# A nanobody facing an acidic helix in a SMI1/KNR4-family protein

One phenylalanine gives this site its character. It sits in a helical stretch crowded with aspartate and glutamate, so a binder must satisfy a greasy ring and a field of negative charge side by side. The target is a protein of the SMI1/KNR4 family (SUKH-1), and the binder is a nanobody. No laboratory binding data enter this account; every structure and every effect described is a computed prediction.

Target sequence: MDFFDKDIFNDFNFQEEQNTESQICRAELDLGIKFPEELRKILLLYNGGSGEIGDYYLDLWSLEDIVDFYQENMEVEENNLVPFASDGCGMAFALKKGSSEIRIIPMDSLEYKYSKECSNNFNKFIHDMYSGDLLEY

Starting nanobody sequence: QVQLVESGGGLVQPGGSLRLSCAASGSIGKILRMGWYRQAPGEQRESVASMNQKGIARYADSVKGRFTISRDNAKNTVALQMNSLKPEDTAVYYCHAKIVQSTGLPEYWGQGTQVTVSS

Structure prediction before any mutation:
Amino acid sequence: MDFFDKDIFNDFNFQEEQNTESQICRAELDLGIKFPEELRKILLLYNGGSGEIGDYYLDLWSLEDIVDFYQENMEVEENNLVPFASDGCGMAFALKKGSSEIRIIPMDSLEYKYSKECSNNFNKFIHDMYSGDLLEY
Amino acid sequence: QVQLVESGGGLVQPGGSLRLSCAASGSIGKILRMGWYRQAPGEQRESVASMNQKGIARYADSVKGRFTISRDNAKNTVALQMNSLKPEDTAVYYCHAKIVQSTGLPEYWGQGTQVTVSS
Repeated sequence: MDFFDKDIFNDFNFQEEQNTESQICRAELDLGIKFPEELRKILLLYNGGSGEIGDYYLDLWSLEDIVDFYQENMEVEENNLVPFASDGCGMAFALKKGSSEIRIIPMDSLEYKYSKECSNNFNKFIHDMYSGDLLEY
Repeated sequence: QVQLVESGGGLVQPGGSLRLSCAASGSIGKILRMGWYRQAPGEQRESVASMNQKGIARYADSVKGRFTISRDNAKNTVALQMNSLKPEDTAVYYCHAKIVQSTGLPEYWGQGTQVTVSS
């Protein structure tokens, strides 16, 4: 992956299943967003994965999980957030529609008012996890 | 603790049909998706078909038009109707479920059921 140093993902296990461009585009339409370029590239190559990035655990969801979770849990509340990952300990990480920011939200309290900004964009989010600098975490 | 119980595998001639069934039981939260994977000897496990809670089905290209996934919401079951079976469909078929819990999206697997397509 051209966007990240290979050392960042040394303890992270990517899911080797790939998505097509058509599948990604359909998902973006269903979600009402455009994926950050870096996340889009990951989803094309590996369809998510899980493991450690620095001292944090990250469960990066598959394309199907992102869409299915949104449609079942977020869409009915007209929520501006699209969860795409979890920390394995009760928190989800989400994209905000119309913004590059990454927010953190409790998995059991999925209203926007319980969320907080944890990074300015996806690239910074991954780097802040690696360096131990993630906001509001 | 969620349990998945498969049934319906067996031996069939090419061009034949089989119907697999899977029931989920136990401490089920919200089921995000249920479906089927398969694994042939020496190969990686692959997705065959799945259906989410809204009833949207997804299929591998190799089975489109031949296999149909359906579900019974009242019993938390899914079925896979497999028509026009080919020798390359020979595999162990695994029921799979993805569940929403406060800690994340854990997944569960059945024991597997053998499907053999042979003359």

Residues are numbered sequentially along each chain, not by an antibody scheme.

The phenylalanine is target F69. Around it lie the acids E64, D65, D68 and E72, with W61 nearby and a loop containing G88, C89 and G90 at the edge. In the starting model, the nanobody's L32 (CDR1) and its V100 and L105 (CDR3) packed against F69, and L105 also reached W61. Its basic residues faced the acids: R33 (CDR1) paired with E64, D65 and D68, R58 (CDR2) with E64 and D68, K54 (CDR2) with E75, and K98 (CDR3) with D65. K30 (CDR1) and N52 (CDR2) added hydrogen bonds to N73 and D68. This design was the first reference.

## L32D, S102T and G104K

Once L32D, S102T and G104K were adopted together, the binder was predicted to bind the target much more loosely, and the reference stayed as it was. In the reference, binder L32 packed on target D68 and F69, while S102 and G104, both in CDR3, only grazed the loops around G90 and M107. The mutant could not be placed reliably on the target, so its new contacts cannot be read. A plausible inference is that D32 brought a negative charge to a spot already rich in acids and gave up the greasy contact with F69. The shares of S102T and G104K remain unknown.

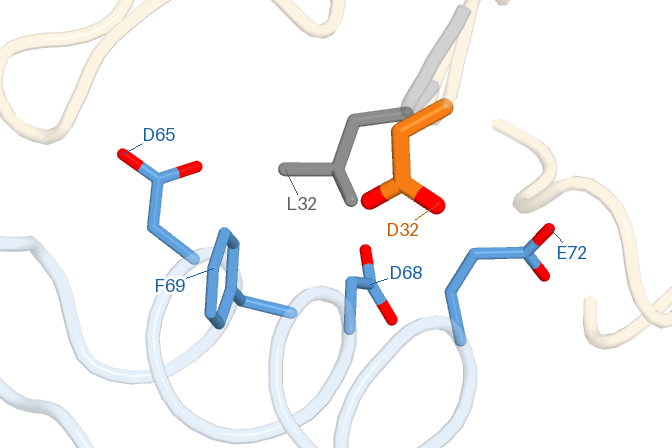
L32D laid onto the earlier design's pose, near target D65, D68, F69 and E72; the old side chain is gray, the new one orange and the target's residues blue. Only one of the repeated predictions is pictured each time, with dashes for its possible hydrogen bonds; the text follows the consensus of the predictions, so the two can differ.

## I28V, I56Q and Q101E

What I28V, I56Q and Q101E produced, where the target was concerned, was tighter predicted binding, and this mutant became the new reference. The direct contacts explain little of it. Binder residue 28, in CDR1, had no lasting contact before or after. Residue 56, in CDR2, stayed at the fringe of target Q71, and residue 101, in CDR3, at the fringe of M107. The one clear gain lay elsewhere: the side chain of binder K30 now hydrogen-bonded to the backbone of target E72. No single mutation can be credited.

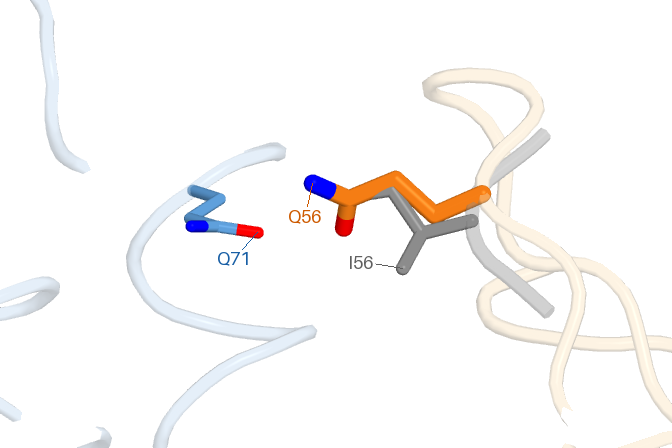
I56Q and target Q71.

## L32F, Q53Y and V100I

The engagement of the L32F, Q53Y and V100I mutant with the target was expected to fade sharply, so the reference was kept. F32 packed on target D65 and D68 but no longer on F69, the contact L32 had made. Y53, in CDR2, still packed on E72 and added a hydrogen bond from its own backbone to that residue. I100 stayed against F69, much as V100 had. Binder K30 lost its hydrogen bond to target N73. The bulkier ring at position 32 may have fitted less well beside F69, but the three mutations were not separated.

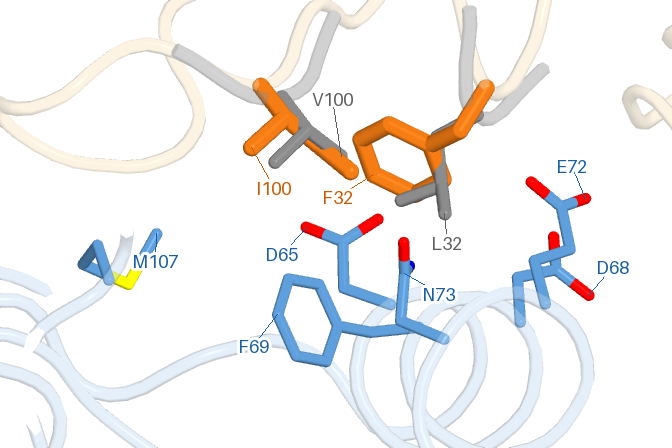
L32F and V100I, with target D65, D68, F69, E72, N73 and M107.

## Q53R, R58Y and E101R

Once Q53R, R58Y and E101R were adopted, the binder was predicted to bind the target much more loosely, and the mutant was set aside. Not every contact suffered: R53 kept its packing on target E72 and formed a salt bridge with it, and R101 remained only lightly in touch with M107. At position 58, however, the salt bridges to E64 and D68 vanished, and Y58 found no lasting contact. Binder R33 also lost its pairing with D65, and N52 exchanged its packing on D68 for a hydrogen bond to Q71. The likeliest reason is that uncharged tyrosine could not replace arginine opposite these acids.

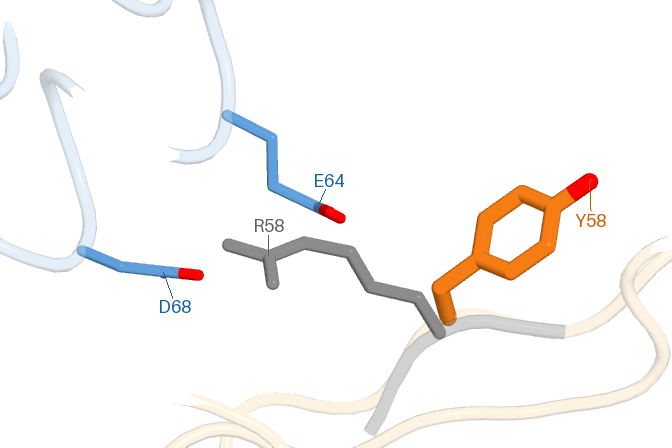
R58Y, with target E64 and D68.

## K30E, N52R and G104L

What K30E, N52R and G104L produced, where the target was concerned, was much weaker predicted binding, and the reference did not change. E30 kept a hydrogen bond to target N73 but now stood close to E72, a residue of like charge, where K30 had bonded to the backbone. R52 spread over D68, Q71 and E72 and bonded to Q71, yet lost the hydrogen bond that N52 had made to D68. L104 merely brushed D59 and G88. Repulsion between E30 and E72 probably contributed, though its share cannot be separated from that of the other two mutations.

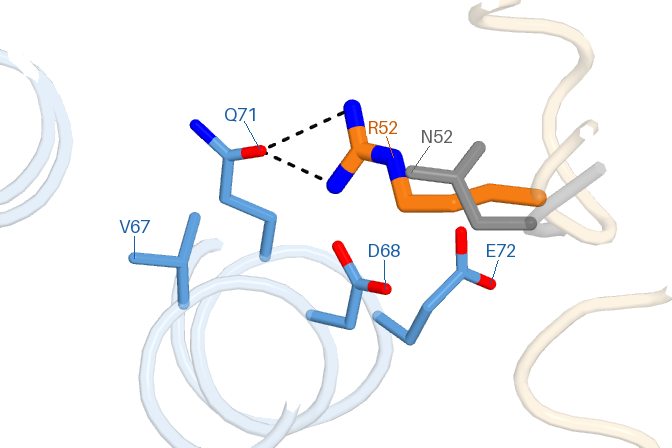
N52R, with target V67, D68, Q71 and E72.

## R33S, R58Y and T103Y

The engagement of the R33S, R58Y and T103Y mutant with the target was expected to fade sharply, leaving the reference in place. R33 had paired with target E64, D65 and D68, and R58 with E64 and D68. T103, in CDR3, had lain lightly against G88, C89 and G90. The model offered no trustworthy arrangement for the mutant, so the fate of these contacts is uncertain. Since serine and tyrosine are both uncharged, the loss of two positive charges facing an acidic surface is the natural suspect. T103Y may have added to the damage.

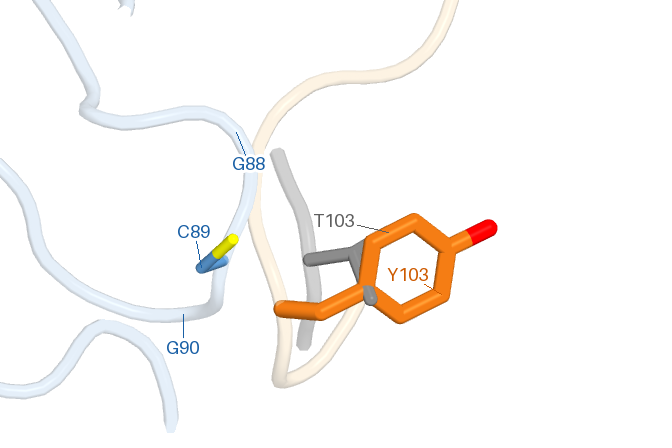
T103Y, with target G88, C89 and G90.

## L32K, R33Y and S50K

Once L32K, R33Y and S50K were adopted, the binder was predicted to bind the target much more loosely, and the reference held. The mutations added positive charge at positions 32 and 50 and removed it at position 33. Binder S50, in CDR2, had barely met target E64, whereas L32 had packed on D68 and F69, and R33 had paired with three acids. No dependable pose emerged for the mutant. The result suggests that total positive charge is not enough: lysine at 32 gives up a hydrophobic side chain beside F69, and tyrosine at 33 gives up a charge among the acids.

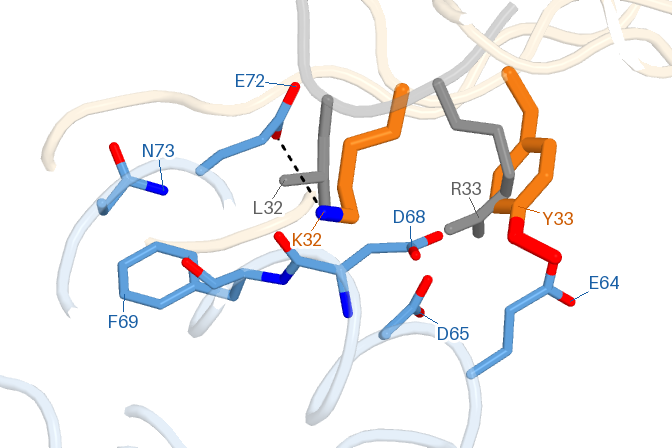
L32K and R33Y, with target E64, D65, D68, F69, E72 and N73.

## S50H, K98E and L105V

What S50H, K98E and L105V produced, where the target was concerned, was much weaker predicted binding, so the earlier design remained the reference. K98 had packed on target D65 and formed a salt bridge with it; L105 had packed on W61, D65 and F69; S50 had made only slight contact with E64. The mutant's placement was too uncertain to show what replaced them. Glutamate at 98 reverses the charge facing D65, which would be expected to turn attraction into repulsion. What S50H and L105V each did cannot be told.

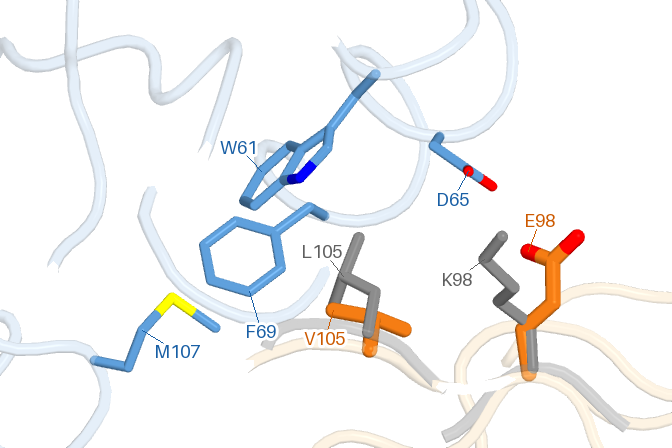
L105V and K98E laid onto the earlier design's pose, with target W61, D65, F69 and M107.

## S102Q, G104P and L105Y

The engagement of the S102Q, G104P and L105Y mutant with the target was expected to fade sharply, and the reference was retained. All three mutations fell in CDR3. S102 and G104 had made only glancing contacts, with G90, M107 and D108 in the first case and with S86 and M107 in the second. L105 had been the anchor, packed on W61, D65 and F69. The mutant's pose could not be trusted, so the contacts do not settle the cause. Proline restricts the backbone, and a change in the loop's shape is one possible explanation.

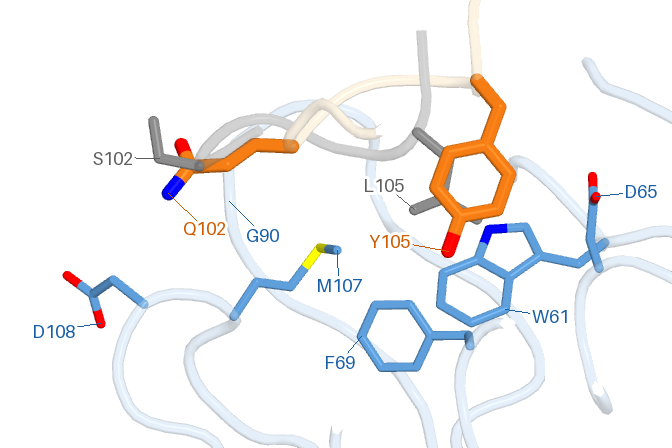
L105Y and S102Q, with target W61, D65, F69, G90, M107 and D108.

## K98R

Once K98R was adopted, the binder was predicted to bind the target more tightly, and this mutant became the new reference. Here the mutation stood alone, so the effect belongs to it. K98 had paired with target D65; R98 kept that salt bridge and the packing on D65, and added a second salt bridge, to D59. Binder T103 also gained a backbone-to-backbone hydrogen bond with C89, while L105 lost its packing on F69 but held W61 and D65. The gain probably reflects arginine's ability to engage two acids at once.

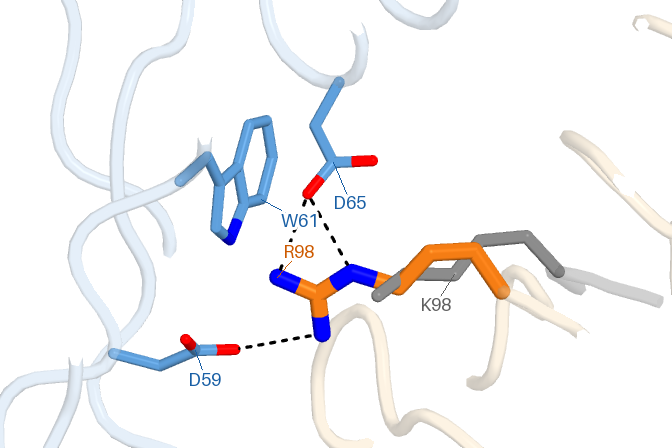
K98R, with target D59, W61 and D65.

## Q53R, R58Y and E101R, revisited

What Q53R, R58Y and E101R produced on the R98 background, where the target was concerned, was weaker predicted binding, and the reference was not replaced. The contacts largely repeated the earlier pattern. R53 formed a salt bridge with target E72, R101 stayed at the edge of M107, and Y58 again made no lasting contact where R58 had paired with E64 and D68. Binder R33 again lost its salt bridge with D65. With R53's gain present both times, the missing charge at position 58 remains the more likely source of the loss, although no mutant tested it alone.

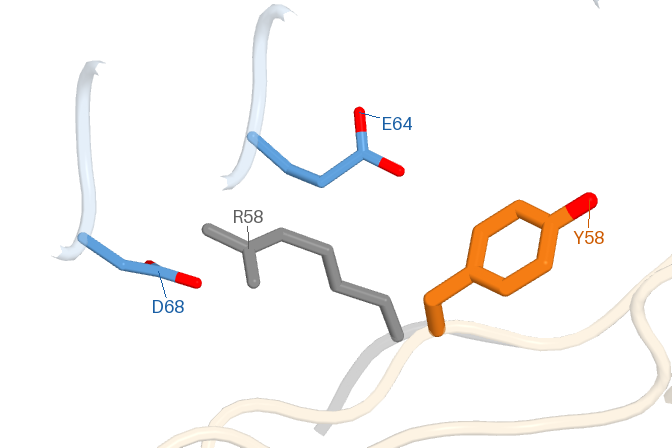
R58Y on the R98 background, with target E64 and D68.

## Q53R, K54R and S102D

The engagement of the Q53R, K54R and S102D mutant with the target was expected to intensify, and it became the new reference. R53 packed on target E72 and formed a salt bridge with it. K54 had only skimmed Q71 and E72 in the preceding reference; R54 paired with E72 and E75, packed on Q71 and bonded to its backbone. D102 stayed a marginal neighbor of G90, M107 and D108. Elsewhere, binder R58 gained a salt bridge with E17 and a hydrogen bond to the backbone of Q18, and framework Y37 bonded to Q15, while R33 lost its pairing with D65. Added positive charge opposite E72 and E75 is a reasonable explanation, but the mutations were not separated.

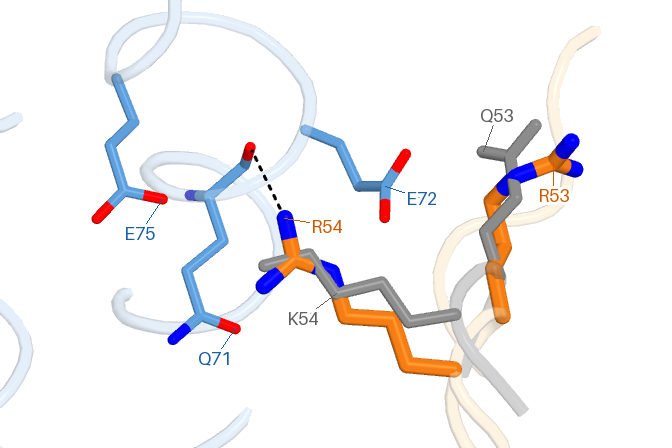
K54R and Q53R, with target Q71, E72 and E75.

## R58S, G104N and L105G

Once R58S, G104N and L105G were adopted, the binder was predicted to bind the target much more loosely, and the reference stood. By now R58 was paired with target E17 and E64 and hydrogen-bonded to N19 and to the backbone of Q18. L105 packed on W61 and D65, and G104 touched S86 and M107 only lightly. The mutant yielded no convincing pose. Serine lacks arginine's charge and reach, and glycine has no side chain to pack on W61, so either loss could have weakened the interface.

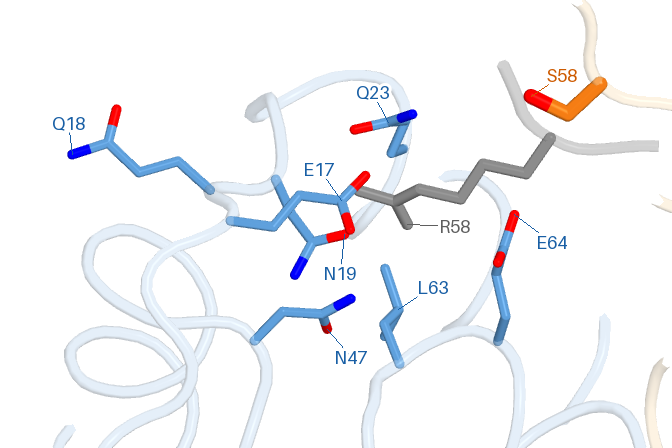
R58S, with target E17, Q18, N19, Q23, N47, L63 and E64.

## R33I, R53P and E101K

What R33I, R53P and E101K produced, where the target was concerned, was much weaker predicted binding, and the reference was unchanged. R33 had packed on target E64 and paired with D68, R53 had packed on E72 and paired with it, and E101 had sat loosely beside M107. How the mutant would sit on the target was left unresolved. Isoleucine and proline carry no charge, so both arginine pairings would be forfeited, which probably outweighed the positive charge added at position 101.

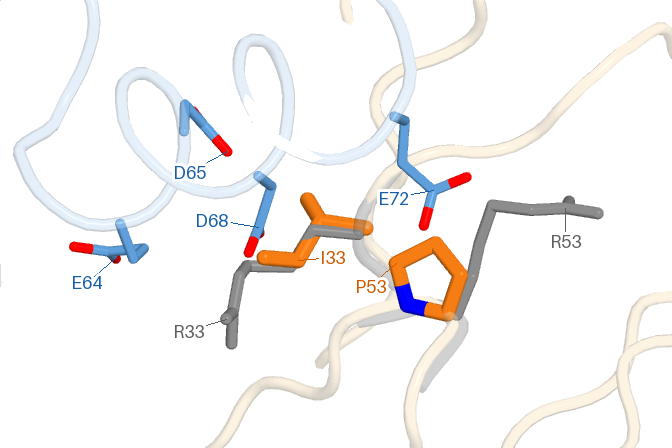
R33I and R53P laid onto the earlier design's pose, with target E64, D65, D68 and E72.

## V100D, E101L and L105V

The engagement of the V100D, E101L and L105V mutant with the target was expected to fade sharply, and the reference was kept. The whole pose shifted, and none of the three mutated residues held a lasting contact. V100 had packed on target F69, and L105 on W61 and D65. The shift also cost binder L32 its packing on D68 and R54 its salt bridge with E72. Aspartate at 100 exchanged a greasy side chain for a charged one beside F69, a likely contributor, though L105V may have shared the blame.

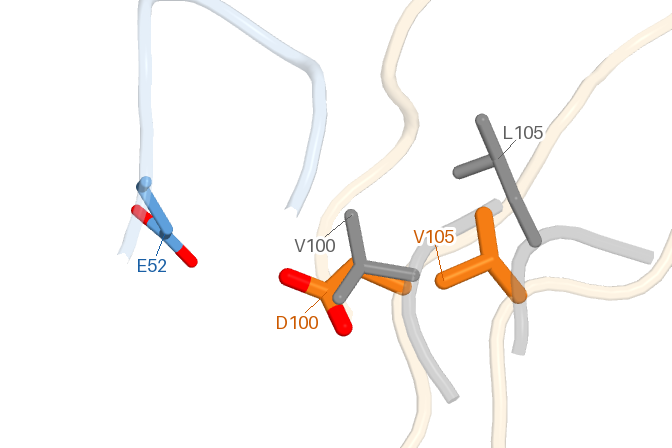
L105V and V100D, with the earlier binder laid onto the new pose, near target E52.

## The best design

The best design overall was the mutant that introduced Q53R, K54R and S102D on top of I28V, I56Q, Q101E and K98R. Its predicted binding was far better than that of the starting nanobody.

Final nanobody sequence: QVQLVESGGGLVQPGGSLRLSCAASGSVGKILRMGWYRQAPGEQRESVASMNRRGQARYADSVKGRFTISRDNAKNTVALQMNSLKPEDTAVYYCHARIVEDTGLPEYWGQGTQVTVSS

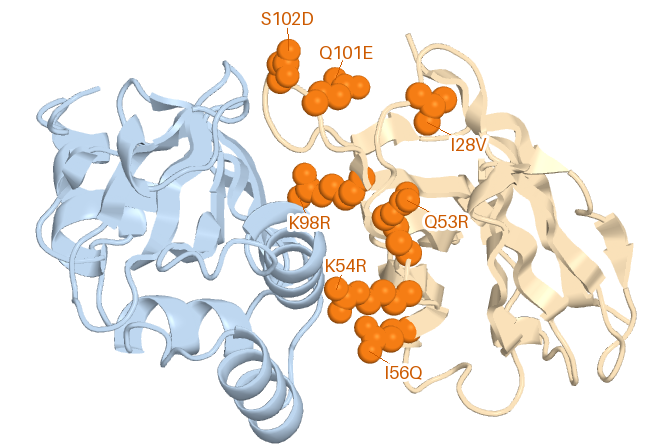
The whole final complex, with the target pale blue, the binder pale orange and the side chains that differ from the start shown as orange spheres.

## What this target wants from a binder

The predictions favor a ring of positive charge around a small hydrophobic center. Binder positions 33, 53, 54, 58 and 98 carry the charge, and arginine serves at each. The evidence is firmest at 98, where arginine improved on lysine by itself, reaching D59 as well as D65. At 33 and 58, every uncharged replacement came in a losing combination. At 53 and 54, arginine arrived with the final improvement, but Q53R had also appeared in weaker mutants, so it does not guarantee a gain.

The center depends on L32, V100 and L105, which meet F69, W61 and the carbon-rich parts of neighboring side chains. Leucine, valine and leucine are the favored choices. Aspartate, lysine and phenylalanine at 32, aspartate and isoleucine at 100, and valine, tyrosine and glycine at 105 all appeared only in losing mutants, always with partners that may share the blame.

Around this core, K30 and N52 supply hydrogen bonds to E72, N73 and D68, and the predictions favor keeping both. G104 is also best left alone, since lysine, leucine, proline and asparagine there all accompanied losses. The main thing to avoid is negative charge facing the acidic helix, as in K30E, L32D and K98E. Acids at 101 and 102, out at the rim near M107, were compatible with the best design, though their own contributions were never isolated.